# Side-chain swaps in a minibinder against a DUF2835 protein

The target is a DUF2835 domain-containing protein from Gammaproteobacteria.

Target sequence: MQRIYRFRLELSPEQCLGYYQGIIQYVLVQAESGERVQLRAENFRAFITHNGLSGRFELTTTQHGKFVALKKIN

Starting binder sequence: MLLEILKVVKKYLKYVDLYIVNRYEFVVKSKKTGEPLLKIKIKGPADYVIYTKKGKFPAKTDEEFLKILEDLLKELE

The two are predicted to dock like this:
């Protein structure tokens, strides 16, 4: 059984730079359902642009919290 | 100010991990235990607070904030 979390995340270009420089490796978000969820910042790499990162995301995990998938949603 | 926070924290990455909560909030956790040690909030221009288990440390200048941040991180070595 998998779990689904939806959340918004906004990162400035400077925060994304911190990821590329190895200073920031994690993101800690509060899901719309209320849970606190942490993810490795590398999971967001494909969504980063020159303006940083902005969007609503859907995280899928196993029932024990292992990462399965992350996709950007509207 | 964000780049300055990154520069200070970079010196202590052997001991801590830096988490982004949002563009105005960071959490510093112990790399060894995973325990949250500091929460950093940017409330506005030259208006900062660092929360720890021992209390909160407000700062009203960039220089004051960065000194407090580094002093707190040095205690973790």

All structures and binding effects described here are predicted by computation, not measured.

## Tyr19Phe and Arg23Pro

Binder Tyr19, on the first strand, lies against target Tyr26, Leu28 and Gln38 and hydrogen-bonds to Gln38. Binder Arg23, in a loop, grazes target Glu10 and Gln15. With both swaps, the modelled interface is essentially unchanged, and the starting design is retained. Phe19 keeps the packing without the hydrogen bond, while Pro23 rests on Glu10. The tyrosine hydroxyl may be dispensable, although the swaps could offset each other.

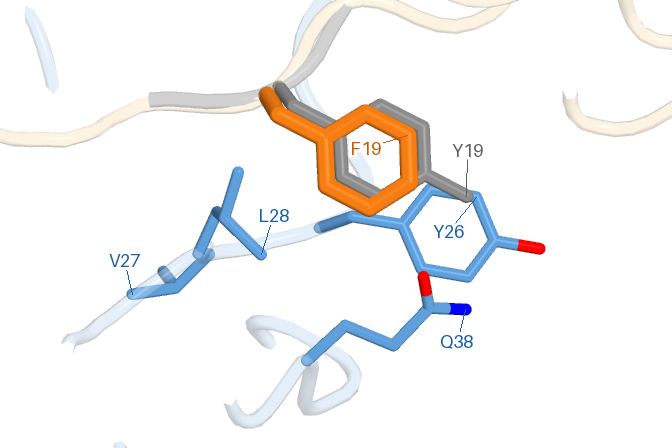
Tyr19Phe beside target Tyr26, Leu28 and Gln38, with the old side chain gray, the new one orange and target residues blue. Here and below, any dashes link polar atoms that lie close in one sampled model; a bond that most other predictions lack is treated as absent in the text.

## Leu13Tyr and Tyr19Ile

Leu13, on the binder's first helix, touches target Ile23, while Tyr19 meets target Tyr26, Leu28 and Gln38. This candidate is computed to be unfavorable. No reliable bound arrangement emerges, so contacts cannot explain the result.

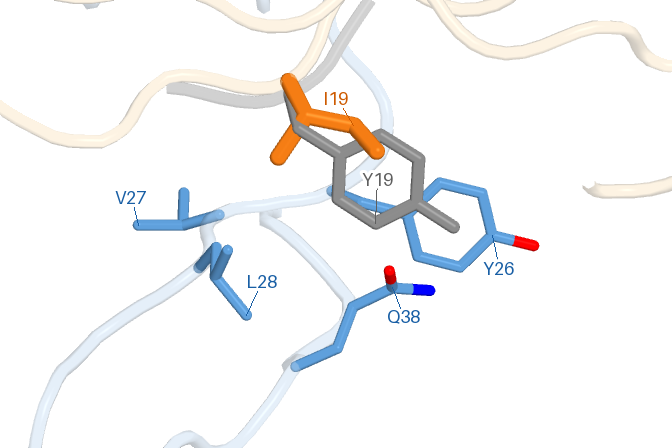
Tyr19Ile with target Tyr26, Leu28 and Gln38.

## Leu2Val and Tyr19Leu

Binder Leu2, early in the first helix, contacts target Glu14 and Gln15. Its swap accompanies another replacement of the ring facing target Tyr26, Leu28 and Gln38. The modelled interface improves greatly, making this the best design so far.

Both new residues keep their packing partners. Position 19 loses its hydrogen bond, and binder Arg23 gains a backbone hydrogen bond with target Glu10. Smaller nonpolar side chains may let the binder settle better, but neither swap can be credited alone. Both are carried forward.

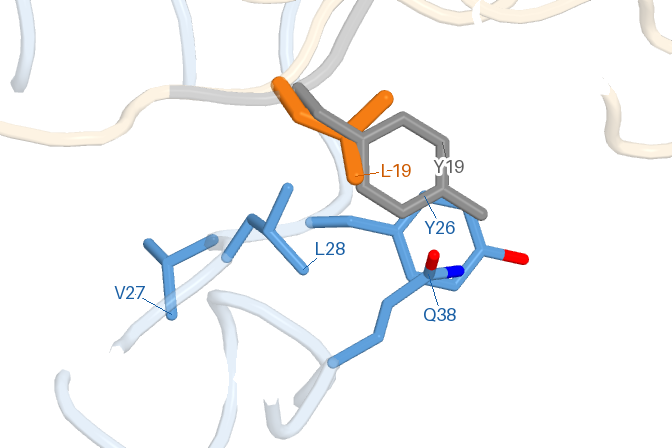
Tyr19Leu with target Tyr26, Leu28 and Gln38.

## Val2Tyr

Binder Val2 sits against Glu14 and Gln15 of the target helix. Tyrosine here is computed to be strongly unfavorable. It additionally reaches target Ser12, while binder Arg23 loses contact with target Leu11. The bulky ring may disturb how the nearby loop sits.

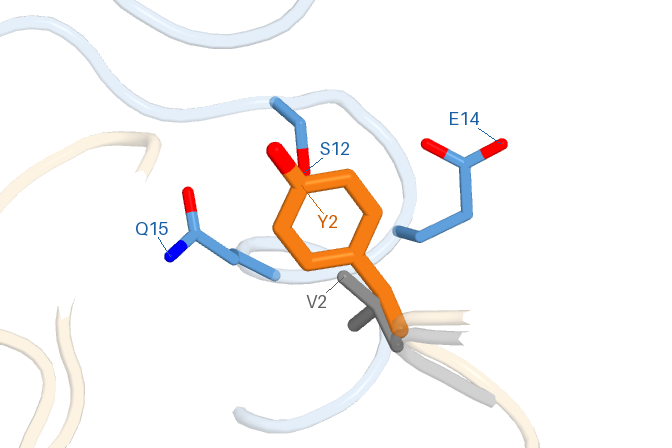
Val2Tyr near target Ser12, Glu14 and Gln15.

## Leu18His and Ile20Leu

On the binder's first strand, Leu18 touches target Ile24. Binder Ile20 contacts target Leu11, Gln15 and Ile24, and its backbone hydrogen-bonds with those of Tyr26 and Leu28. After these swaps, the modelled interface deteriorates sharply.

Both positions keep their partners, but binder Arg23 stops packing against target Glu10 and Leu11. Polar histidine may suit Ile24 poorly, or leucine's different branching may shift the strand.

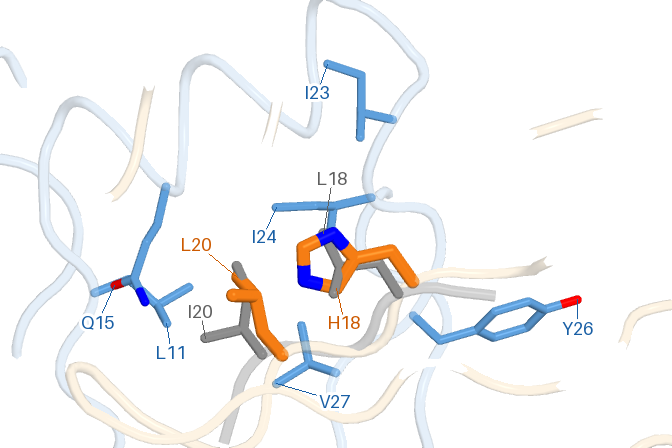
Leu18His and Ile20Leu among target Leu11, Gln15, Ile24 and Tyr26.

## Val2Lys and Ile20Trp

This candidate replaces binder Val2, beside target Glu14 and Gln15, and binder Ile20, facing target Leu11, Gln15 and Ile24. The pair is computed to be highly unfavorable.

Lys2 keeps the same neighbors. Trp20 also reaches target Cys16, Tyr19, Val27 and Ala41 and hydrogen-bonds to the Gln15 backbone, yet binder Arg23 loses its packing against target Glu10 and Leu11. The added contacts may reflect crowding more than fit.

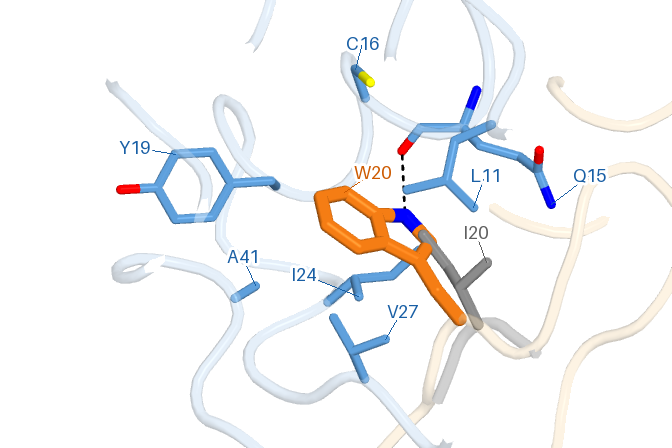
Ile20Trp among target Leu11, Gln15, Cys16, Tyr19, Ile24, Val27 and Ala41.

## Lys10Ile and Arg23Trp

Lys10, on the binder's first helix, leans on target Ile23. Binder Arg23 touches target Glu10, Leu11 and Ser12 and shares a backbone hydrogen bond with Glu10. The modelled interface deteriorates severely, and the binder cannot be placed with confidence. Losing a positive charge near Glu10 might contribute, but there are no dependable contacts to check.

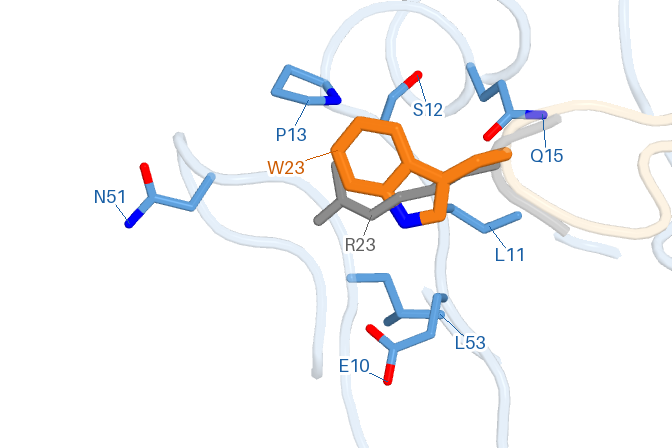
Arg23Trp with target Glu10, Leu11 and Ser12.

## Leu19Ile and Ile20Tyr

Binder Leu19 covers target Tyr26, Leu28 and Gln38, while its neighbor Ile20 faces target Leu11, Gln15 and Ile24. Together the swaps are computed to be unfavorable.

Ile19 trades Gln38 for target Val27, and Tyr20 hydrogen-bonds to the Gln15 backbone. Binder Leu6 loses target Ile24, and binder Arg23 loses target Ser12, suggesting that the new shapes are accommodated at the expense of packing elsewhere.

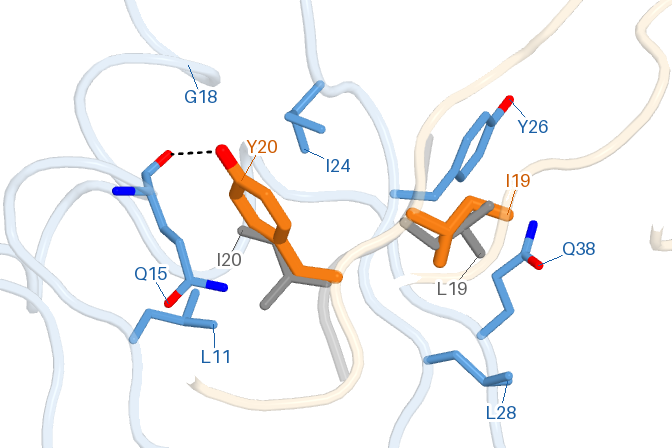
Leu19Ile and Ile20Tyr with target Leu11, Gln15, Ile24, Tyr26, Leu28 and Gln38.

## Asp17Ile and Ile20Trp

Asp17, on the binder's first strand, rests against target Tyr26, and binder Ile20 against target Leu11, Gln15 and Ile24. The modelled interface deteriorates markedly. Ile17 still touches Tyr26. Trp20 hydrogen-bonds to the Gln15 backbone and keeps the backbone bond with target Leu28, but not Tyr26. Excess bulk at position 20 is a plausible cause, though this pair does not isolate it.

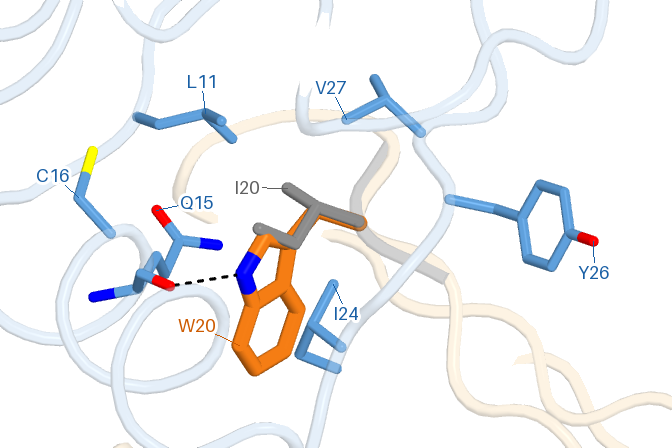
Ile20Trp beside target Leu11, Gln15, Ile24 and Tyr26.

## Leu19Gln

Binder Leu19 offers a nonpolar surface to target Tyr26, Leu28 and Gln38. The swap to glutamine is computed to be very unfavorable. Gln19 hydrogen-bonds to Gln38 but gives up the packing, and binder Asp17 also loses Tyr26. Covering this patch appears to matter more than bonding to Gln38.

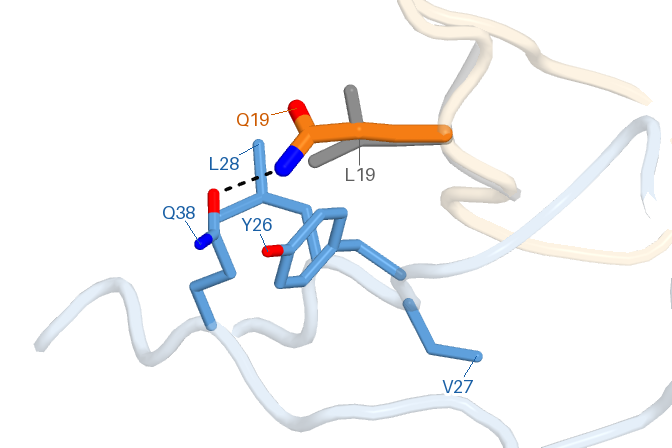
Leu19Gln with target Tyr26, Leu28 and Gln38.

## Leu13Thr and Asp17His

Binder Leu13 and Asp17 contact target Ile23 and Tyr26, respectively. With both replaced, the modelled interface deteriorates. His17 stays against Tyr26, but Thr13 hardly reaches Ile23. Reduced hydrophobic contact from the shorter, polar threonine may be part of the cause.

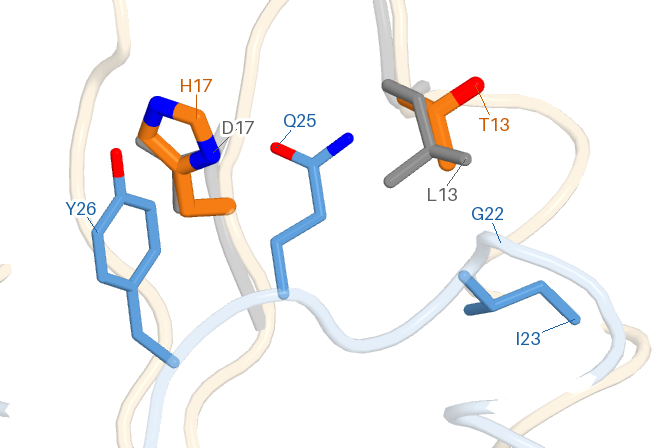
Leu13Thr and Asp17His near target Ile23 and Tyr26.

## Ile20Phe

Here binder Ile20, lodged against target Leu11, Gln15 and Ile24, changes alone. Phenylalanine is computed to be strongly unfavorable. It retains those neighbors and the backbone bond with target Leu28, though not the one with Tyr26. The site probably has too little room for an aromatic ring to sit comfortably.

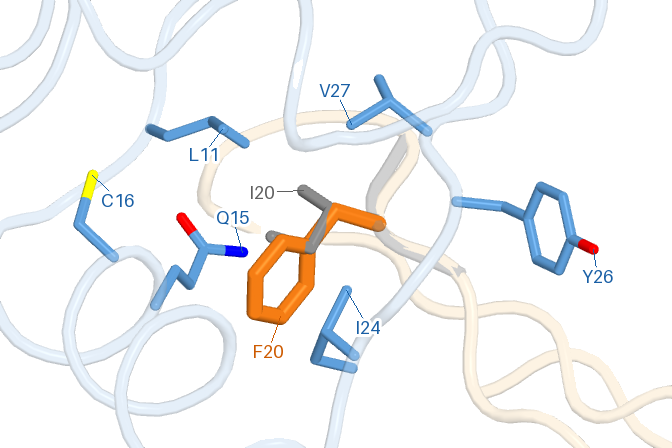
Ile20Phe among target Leu11, Gln15, Ile24 and Tyr26.

## Asp17Ser

Binder Asp17 lies against target Tyr26. When it becomes serine, the modelled interface deteriorates. Ser17 makes no persistent contact with the target, probably because it is too short to reach the tyrosine.

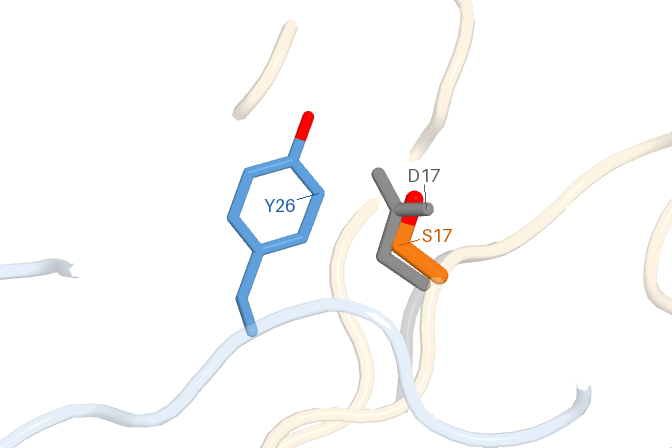
Asp17Ser beside target Tyr26.

## Ile20Pro

Binder Ile20 touches target Leu11, Gln15 and Ile24 and pairs through its backbone with Tyr26 and Leu28. With proline, the modelled interface improves, and this candidate becomes the best design so far.

Pro20 nestles against target Leu11, Ile24 and Val27. Lacking an amide hydrogen, it forfeits the bond with Tyr26 but keeps the one with Leu28. Proline often disrupts strands, but here its compact, rigid ring may fit well enough to outweigh that cost.

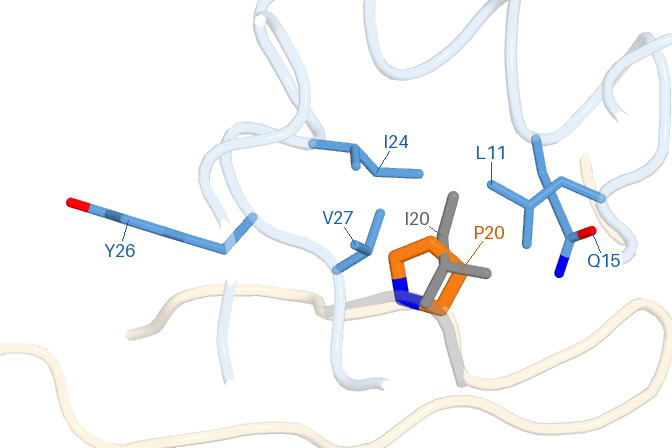
Ile20Pro with target Leu11, Ile24, Tyr26 and Val27.

## Glu25Gln

Glu25, on the binder's second strand, only brushes target Gln15. Removing its charge leaves the modelled interface about the same, and the swap is not kept. Gln25 is equally peripheral, which may explain the indifference, although binder Val21 loses contact with target Leu28.

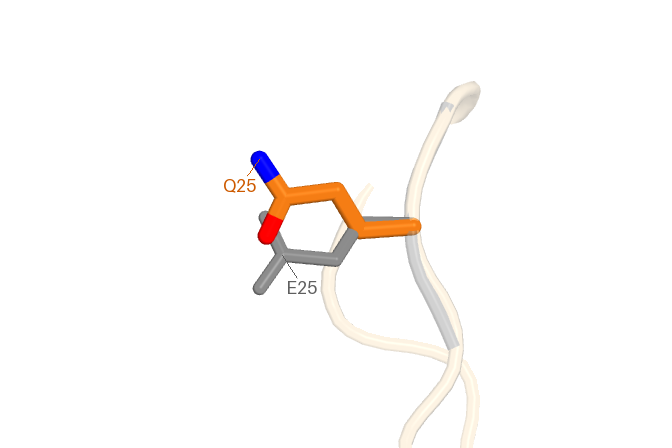
Glu25Gln, with no target residue near enough to be drawn.

## Asn22Arg and Arg23Pro

Asn22, ending the binder's first strand, makes a backbone hydrogen bond to target Gln15. Binder Arg23 lies along target Glu10, Leu11 and Ser12. This candidate is computed to be unfavorable.

Arg22 keeps its bond. Pro23 touches Glu10 and gains a backbone bond to Gln15, but loses Leu11, Ser12 and the backbone pairing with Glu10. The starting design lacks that pairing, which may be why proline seems tolerated there, though Arg22 could also be responsible.

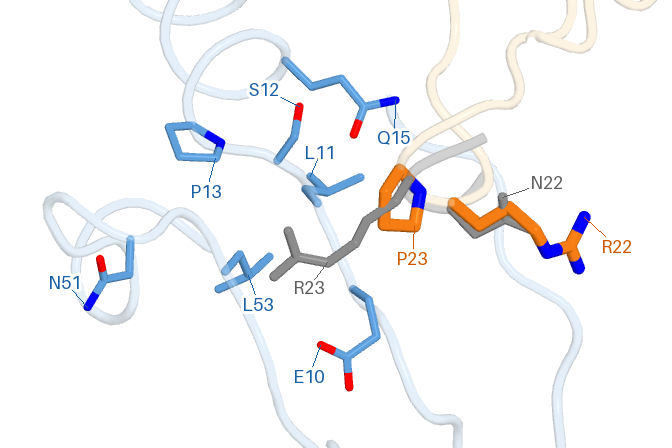
Asn22Arg and Arg23Pro near target Glu10, Leu11, Ser12 and Gln15.

## Tyr24Asn

Tyr24, in the binder's loop, has no lasting contact with the target. The swap is computed to be roughly neutral and is not adopted. Asn24 makes no lasting contact either, suggesting that this position contributes little to the interface.

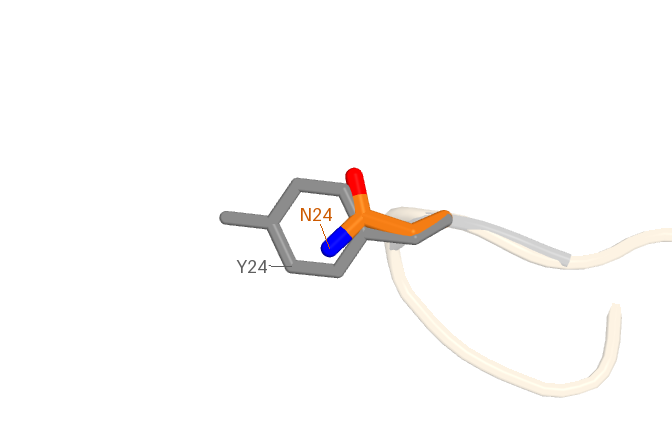
Tyr24Asn, with no target residue close enough to show.

## The resulting design

The best design overall carries Leu2Val, Tyr19Leu and Ile20Pro. Its interface is predicted with confidence and is computed to be far more favorable than the starting one.

Final binder sequence: MVLEILKVVKKYLKYVDLLPVNRYEFVVKSKKTGEPLLKIKIKGPADYVIYTKKGKFPAKTDEEFLKILEDLLKELE

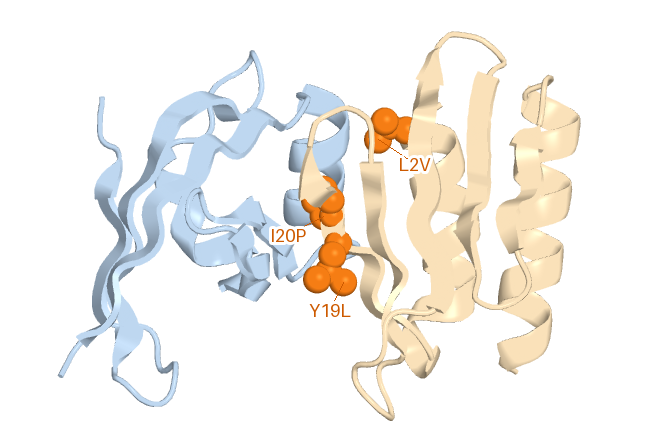
The whole final complex, with the target pale blue, the binder pale orange and side chains that differ from the start as orange spheres.

## What this target wants from a binder

The predictions favor an interface centered on binder strand positions 17 to 22. Position 20 does best with compact proline against target Leu11, Ile24 and Val27, its backbone bonded to Leu28. Position 19 favors a nonpolar side chain over target Tyr26 and Leu28, with leucine in the best design. Binder position 17 seems to need enough length to reach target Tyr26.

On the binder's helix, the favored design has a small valine at position 2, while Leu6, Lys10 and Leu13 join strand residue Leu18 in covering target Ile23 and Ile24. Binder Arg23 holds the loop against target Glu10, Leu11 and Ser12. Binder positions 24 and 25 tolerate the swaps tried.

The predictions argue against aromatic bulk at binder positions 2 and 20, serine at 17, and trading nonpolar packing at 19 for a hydrogen bond.